Fitting a minibinder to a Henriciella chaperone domain protein

The surface covered by this minibinder was a group of helices, where nonpolar side chains and glycines lay among charged and polar residues. It belonged to a ubiquinol-cytochrome c chaperone domain-containing protein from Henriciella. All structures and binding effects described here came from computation, not experiment.

The target sequence: MEWLRKILPGNSRRTEKEAVSSLYKSILGRARNPGVFGDLGFADTMDGRTGALAIYAGLVTTRLSGISAEGRAVSSRLTDRIFDDIDAGLRETGVGDASIARKVRTIGERFVGLGIAVNEAFLTSDPKTTIQDILKRNDLTGGTGTENAASDIVEARRILDAQPDEALLSGHLDW

The starting binder, 63 residues in three helices: DDDDEEEENKEMEKEIEKLYYSGEYAEAYELATKLYKRNYEKGKLTSKMATLYFKVKFIYLNQ

A model of the two together, with the target as the first chain:
Amino acid sequence: MEWLRKILPGNSRRTEKEAVSSLYKSILGRARNPGVFGDLGFADTMDGRTGALAIYAGLVTTRLSGISAEGRAVSSRLTDRIFDDIDAGLRETGVGDASIARKVRTIGERFVGLGIAVNEAFLTSDPKTTIQDILKRNDLTGGTGTENAASDIVEARRILDAQPDEALLSGHLDW
Amino acid sequence: DDDDEEEENKEMEKEIEKLYYSGEYAEAYELATKLYKRNYEKGKLTSKMATLYFKVKFIYLNQ
Repeated sequence: MEWLRKILPGNSRRTEKEAVSSLYKSILGRARNPGVFGDLGFADTMDGRTGALAIYAGLVTTRLSGISAEGRAVSSRLTDRIFDDIDAGLRETGVGDASIARKVRTIGERFVGLGIAVNEAFLTSDPKTTIQDILKRNDLTGGTGTENAASDIVEARRILDAQPDEALLSGHLDW
Repeated sequence: DDDDEEEENKEMEKEIEKLYYSGEYAEAYELATKLYKRNYEKGKLTSKMATLYFKVKFIYLNQ
């Protein structure tokens, strides 16, 4: 069966833009999963929603950047899409540029901080417990939801690591 | 003066973008940090500067 995949028509030329759009949809699908929000996980607040996005997006961008020069390019464009949507959402509130700059700073510091912390958690002997602590100290989850959210992040990383490089570069992420 | 500084900011933004899209994240981050800090300290930080800085910082520090 494996060798048949080499000769099967897979002639959908996928541009970098199409791959990025597909990855972003996959990230949003995971980061907004009702099974990891509210009483079941992430707090249903602006902070919880942006924190969830930061964590799942950080997993994907880190994985992509580690593949190749093409992976870094896809990662850069994916990061563009994420921050463009954040900026667009802020601008819909009608606030001035200086207010948007402060809000982007707050969100950006969260994205960076959570990305580093989660990466460090996966270097420990107990990533799930470490991630639970990260979620708690950043006020991203409620009491009973913390373990469920941490479990989902650990599972998401496992699925992501198992995806072939070429699948990810073409925008395929089934998680 | 303000006009010269504004032009310098625009040139820095273009160079940061060039580095970012070519995957030269360490160099992009160094320049983006200079642009960000200078304008933050002077109360002149724009949303574009902030967004550019945090895109670069996010991708660079999560490698």

A script chose the changes, building each variant from the best design so far, called the incumbent.

The first variant made the changes Y20F and Y21E in the binder's first helix. Both tyrosines had hydrogen bonded to target Asp80, and Tyr20 also to target Ser76. The variant was predicted to keep roughly the incumbent's affinity and was set aside. Phe20 lay against target Ser76, Thr79 and Asp80, while Glu21 formed a salt bridge with target Arg77, perhaps offsetting the lost hydroxyl bonds.

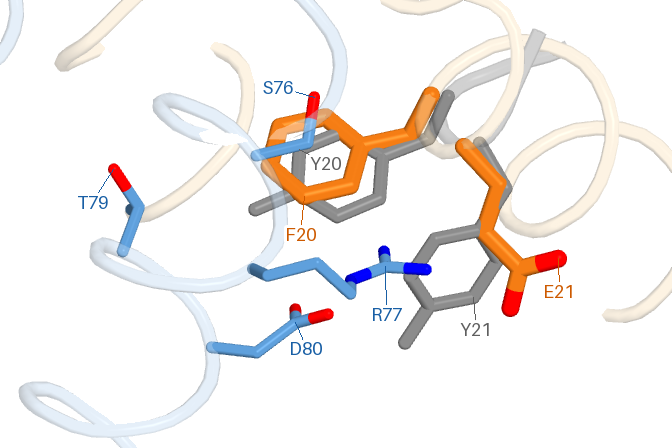
Y20F and Y21E near target Ser76, Arg77 and Asp80, with old side chains in gray, new ones in orange and target residues in blue. These views use one predicted model apiece and draw its polar contacts as dashes; the text counts only contacts that most of the models share.

K55E and Q63V changed the third helix and the chain's end. Binder Lys55 had paired with target Asp80 and rested on Thr79 and Phe83, while Gln63 had grazed target Ser65. Predicted binding trailed the incumbent's by far, and no reliable bound arrangement emerged. Repulsion between the new glutamate and target Asp80 was a plausible cause, though neither change was tested alone.

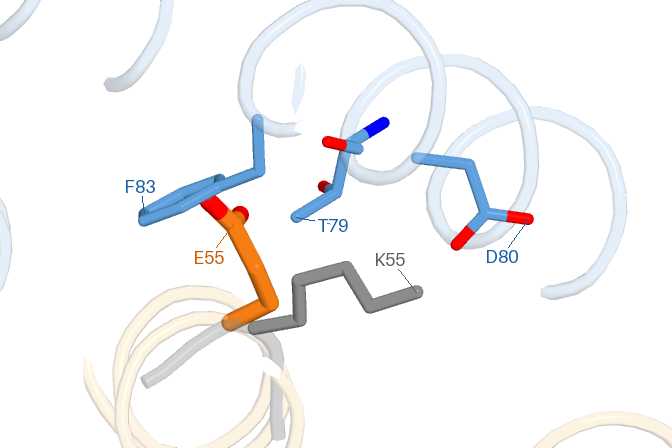
K55E, with the variant laid onto the earlier design's pose, near target Thr79, Asp80 and Phe83.

G23D altered a loop glycine that had skimmed target Arg72, and A50I a third-helix alanine that had sat against target Ala101 and Val104. After these changes, the binder was expected to bind more loosely. Ile50 additionally reached target Arg105, but binder Ser47 lost its hydrogen bonds to target Asp97. The extra bulk may have nudged that end of the helix out of place.

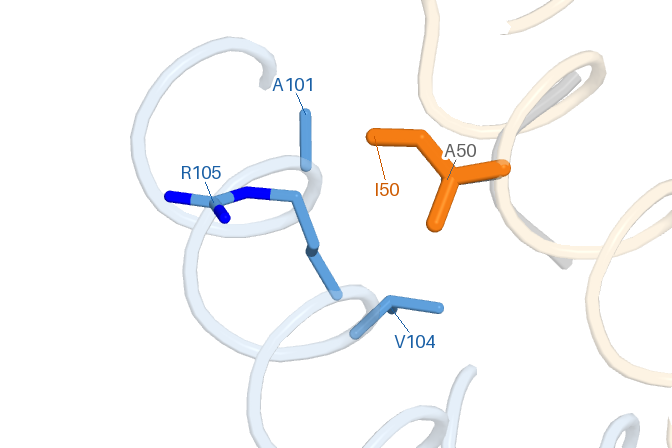
A50I near target Ala101, Val104 and Arg105.

Y21G and Y40L replaced binder Tyr21, which had touched target Arg77 and Asp80, and Tyr40 in the second helix, which had leaned on target Arg105. Modelled binding was essentially unaffected, and the incumbent stayed. Gly21 made little contact, but Leu40 still met target Arg105, and binder Tyr20 and Tyr36 settled against target Asp80 and Arg105, respectively. Neither replaced ring seemed essential.

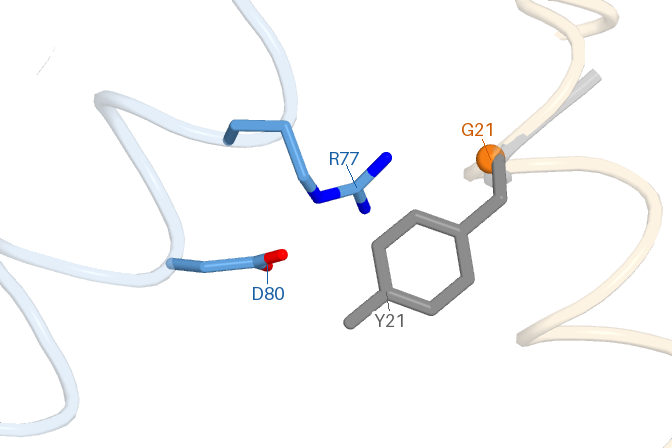
Y21G near target Arg77 and Asp80.

M49I and T51V both fell in the third helix. Binder Met49 had made no lasting contact, and Thr51 had only brushed target Phe83, Asp87 and Val104. The predicted grip tightened, and this variant became the incumbent. Val51 packed against target Asp87 and Val104, while Ile49 still had no steady partner. Valine has a methyl where threonine has a hydroxyl, which probably suited this partly nonpolar spot, although an indirect effect of Ile49 remained possible.

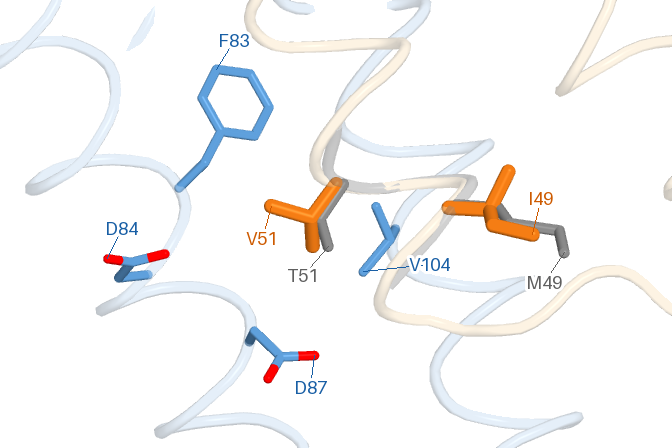
T51V and M49I, shown with target Phe83, Asp87 and Val104.

Y20L came with F54E. Binder Tyr20 had bonded to target Ser76 and Asp80, and Phe54, in the middle of the third helix, had covered target Phe83, Arg105, Gly108 and Glu109. The variant was predicted to lose affinity. Leu20 hardly reached the target, and Glu54 occupied much of the ring's old site. Partly burying a charge there was probably costly, as the missing tyrosine bonds may also have been.

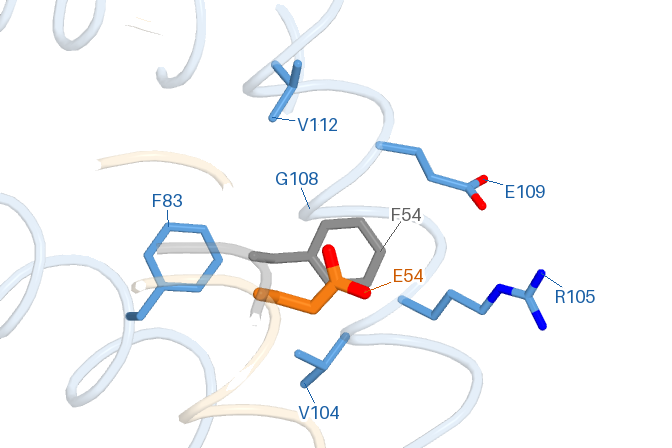
F54E near target Phe83, Arg105, Gly108 and Glu109.

Y20L was then paired with Y25F in the second helix. Both tyrosines had hydrogen bonded to target Ser76, and Tyr25 also to the backbone of target Arg72. Computed binding fell short of the incumbent's. Phe25 stayed against target Arg72 without those bonds, and Leu20 only grazed target Ser76. Giving up polar contacts with no new packing in return was the likely cost.

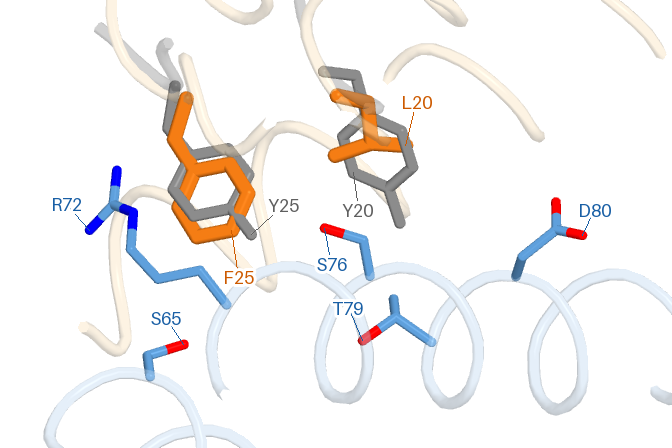
Y25F and Y20L near target Arg72, Ser76 and Asp80.

L61M and Q63R changed the binder's C-terminal end, where Leu61 had rested on target Ile116 and Gln63 had skimmed target Ser65. The binder was expected to bind about as before, and neither change was kept. Met61 spanned target Val112 and Ile116, while Arg63 remained barely engaged. One nonpolar side chain apparently stood in for another.

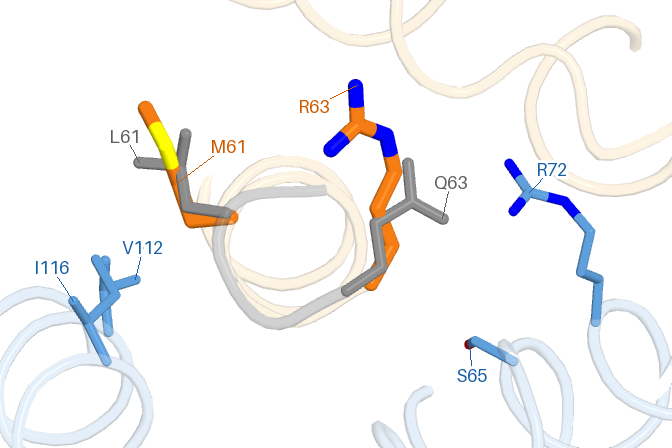
L61M and Q63R near target Ser65, Val112 and Ile116.

F54N and F58M replaced neighbouring rings on the third helix. Binder Phe54 had lain over target Gly108 and its surroundings, and Phe58 had nestled among target Gly58, Thr61, Phe83, Phe111 and Val112. Under these changes, predicted binding was far worse. The binder could not be placed with confidence, leaving its new contacts unknown, but the result suggested that one or both rings anchored the interface.

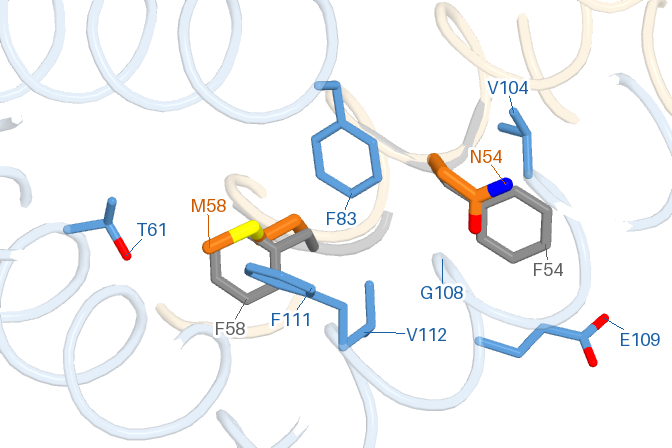
F58M and F54N, shown with target Phe83, Gly108, Phe111 and Val112.

A50Y and F58V enlarged an alanine that had touched target Val104 and shrank the ring beside target Phe83 and Phe111. The modelled grip loosened sharply. Val58 reached only target Phe111 and Val112. Tyr50 met target Ala101, Val104 and Arg105, but binder Tyr40 and Leu45 lost their contacts there. An underfilled pocket and crowding near position 50 could both have contributed.

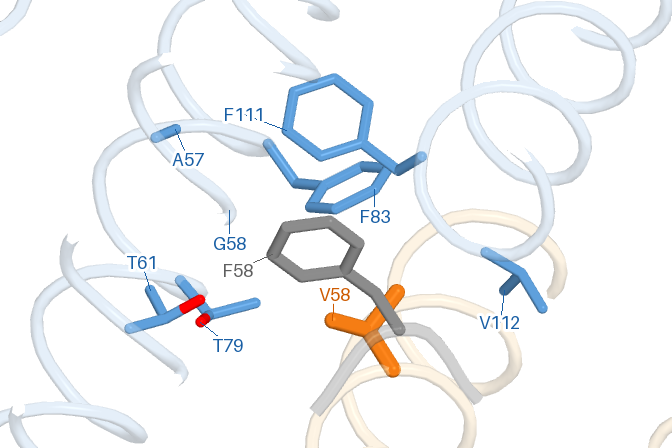
F58V near target Thr61, Phe83, Phe111 and Val112.

F54Y and K57S changed binder residues that had both met target Glu109, the ring by packing and the lysine through a salt bridge. Affinity was predicted to hold about level, so the incumbent remained. Tyr54 preserved the ring's contacts and added a hydrogen bond to target Glu109, while Ser57 only brushed target Val112. The new bond may have made up for the lost bridge.

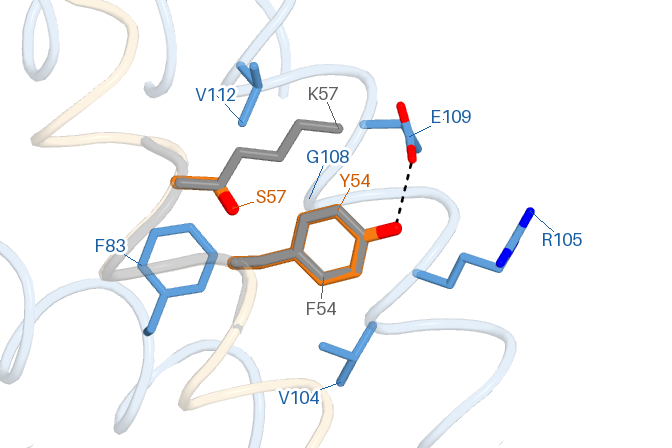
F54Y and K57S near target Phe83, Glu109 and Val112.

Y25E and K55R replaced the tyrosine bonded to target Arg72 and Ser76 and the lysine paired with target Asp80. Predicted binding resembled the incumbent's, and the variant was not adopted. Glu25 made only glancing contact, while Arg55 kept the salt bridge and the packing against target Phe83. Either positive side chain seemed to serve at this acidic patch.

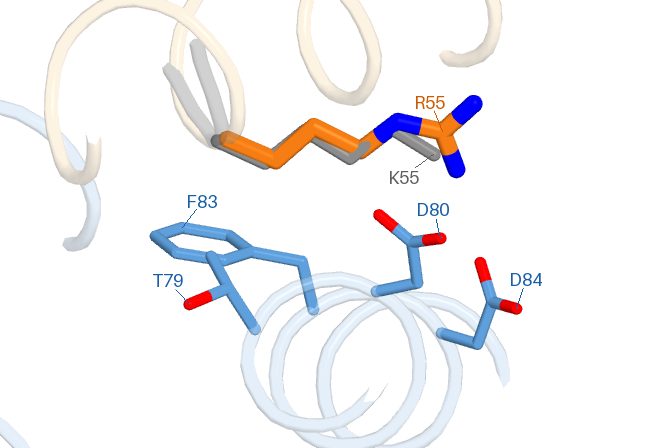
K55R near target Asp80, Phe83 and Asp84.

L45F changed a loop leucine that had touched target Ala101, and F54Q the ring lying across target Phe83 and Gly108. After these changes, the binder was expected to bind much more loosely. Phe45 reached target Ala101 and Arg102. Gln54 kept much of the old packing and bonded to the backbone of target Glu109, but binder Lys57 lost its bridge to that residue. Together with the earlier variants, this suggested that position 54 needed a flat aromatic face.

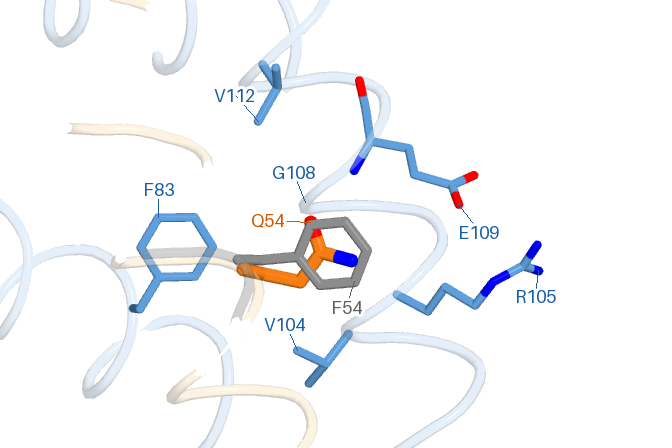
F54Q near target Phe83, Arg105, Gly108 and Glu109.

Y36F in the second helix came with N62M in the third. Binder Tyr36 had hydrogen bonded to target Arg105, and Asn62 to target Thr62, Ile116 and Asn119. Computed binding was little affected, and the incumbent stood. Phe36 leaned on target Arg105, while Met62 kept its backbone bond to target Thr62 and lay against Gly115 and Ile116. Packing appeared to replace hydrogen bonding about evenly.

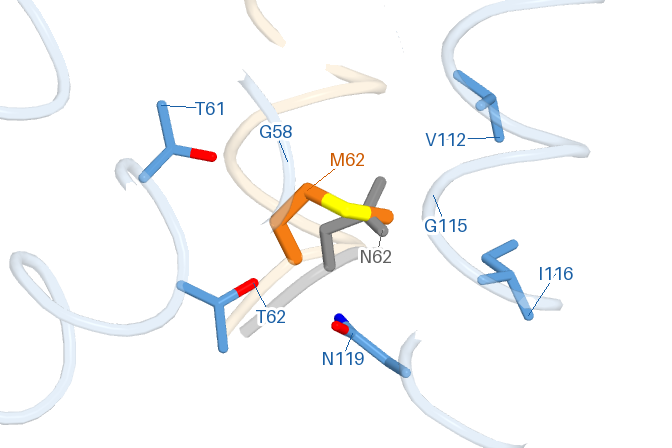
N62M near target Thr62, Gly115, Ile116 and Asn119.

Y20K and L61E put charges in place of the tyrosine bonded to target Ser76 and Asp80 and the leucine resting on target Ile116. The predicted grip tightened, making this the new incumbent. Lys20 formed a salt bridge with target Asp80 despite the like charge of nearby Arg77, and Glu61 lay against target Val112. Binder Tyr21 lost its hydrogen bonds, but Lys55 now paired with target Asp84. Better charge matching along that acidic stretch was a likely reason, though the two changes were not separated.

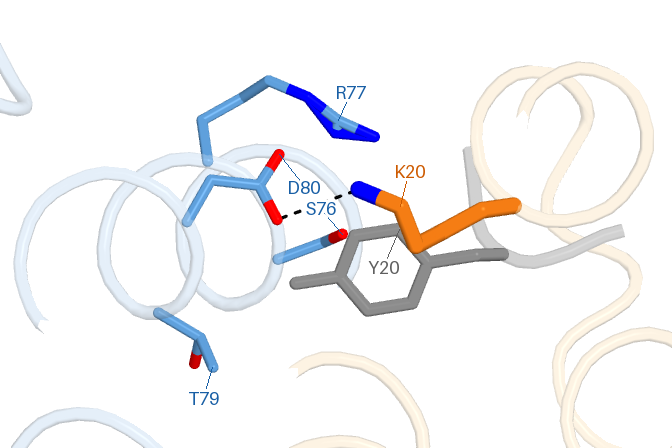
Y20K near target Ser76, Arg77 and Asp80.

K55R and F58L replaced the lysine now bridged to target Asp84 and the ring set among target Thr61, Thr79, Phe83, Phe111 and Val112. The variant was predicted to lose affinity. Arg55 paired with target Asp80 and Asp84, but Leu58 no longer reached target Thr61, and binder Tyr25 and Glu61 also lost contacts. Since arginine had been tolerated earlier, the smaller leucine was the likelier cause.

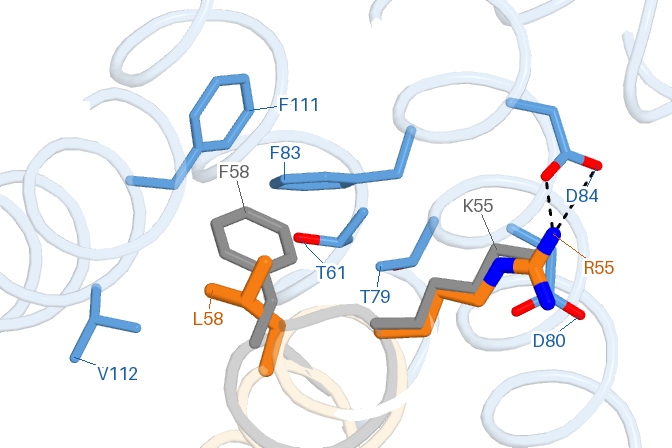
F58L and K55R near target Thr61, Asp80, Phe83, Asp84 and Phe111.

Y40L and I59A trimmed the tyrosine against target Arg105 and a third-helix isoleucine against target Ser75 and Ser76. Modelled binding was close to the incumbent's, and neither change was carried forward. Leu40 still met target Arg105, Ala59 touched target Thr79, and binder Leu45 and Phe54 picked up packing. Neither position appeared to need its full bulk.

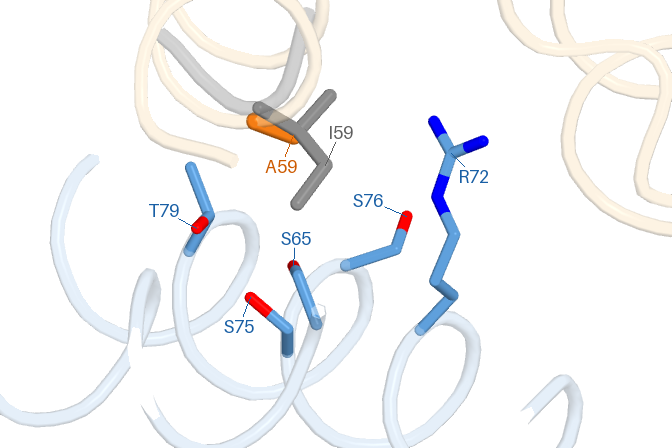
I59A near target Ser75, Ser76 and Thr79.

Y25F and N62M removed side-chain groups that had hydrogen bonded to the target's backbone, at Arg72 and Ile116 respectively. After these changes, the binder was expected to bind tighter, and it became the incumbent. Phe25 stayed against target Arg72 and Ser76, Met62 stretched across target Gly58, Thr61, Gly115 and Ile116, and binder Gln63 gained a hydrogen bond to target Ser65. Each change had appeared before in a variant that brought no gain. Here the methionine also reached target Gly58 and Thr61, so its value may have depended on the surrounding sequence.

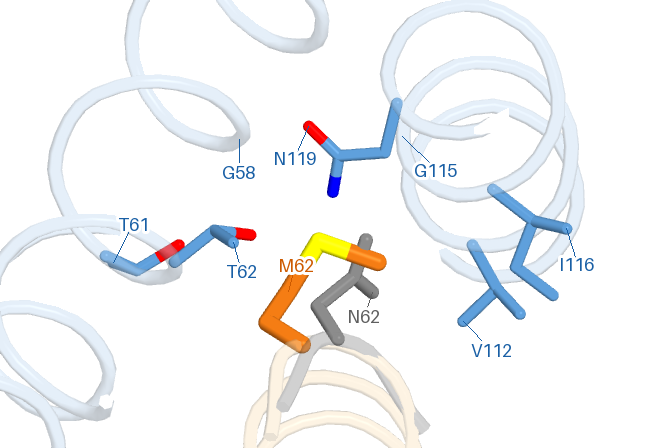
N62M near target Gly58, Thr61, Gly115 and Ile116.

That variant was the best overall. It carried Y20K, Y25F, M49I, T51V, L61E and N62M, and was predicted to bind far better than the starting design, with a confidently modelled interface.

Its sequence: DDDDEEEENKEMEKEIEKLKYSGEFAEAYELATKLYKRNYEKGKLTSKIAVLYFKVKFIYEMQ

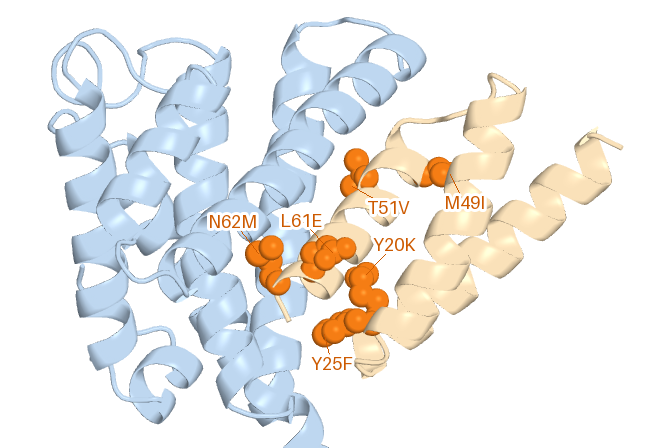
The whole final complex, with the target in pale blue, the binder in pale orange and side chains that differ from the start as orange spheres.

The predictions favored a binder whose third helix carried the interface, with aromatic rings at positions 54 and 58. Phenylalanine or tyrosine suited position 54, over target Gly108, and phenylalanine suited position 58, beside target Phe83, Phe111 and Val112. Around this core, the best design had Ser47 bonded to target Arg91 and Asp97, a small residue at 50, valine at 51 and methionine at 62, where the target's glycines left room for a long nonpolar chain. Positive side chains at binder positions 20 and 55 matched target Asp80 and Asp84. Binder positions 21, 25, 36, 40, 57, 59 and 61 were more forgiving.

Because changes came in pairs, these preferences remained inferences. With that caution, the predictions argued against giving the binder a nonaromatic residue at 54 or 58, a bulky one at 50, a negative charge at 55, or a leucine at 20 that fell short of target Asp80.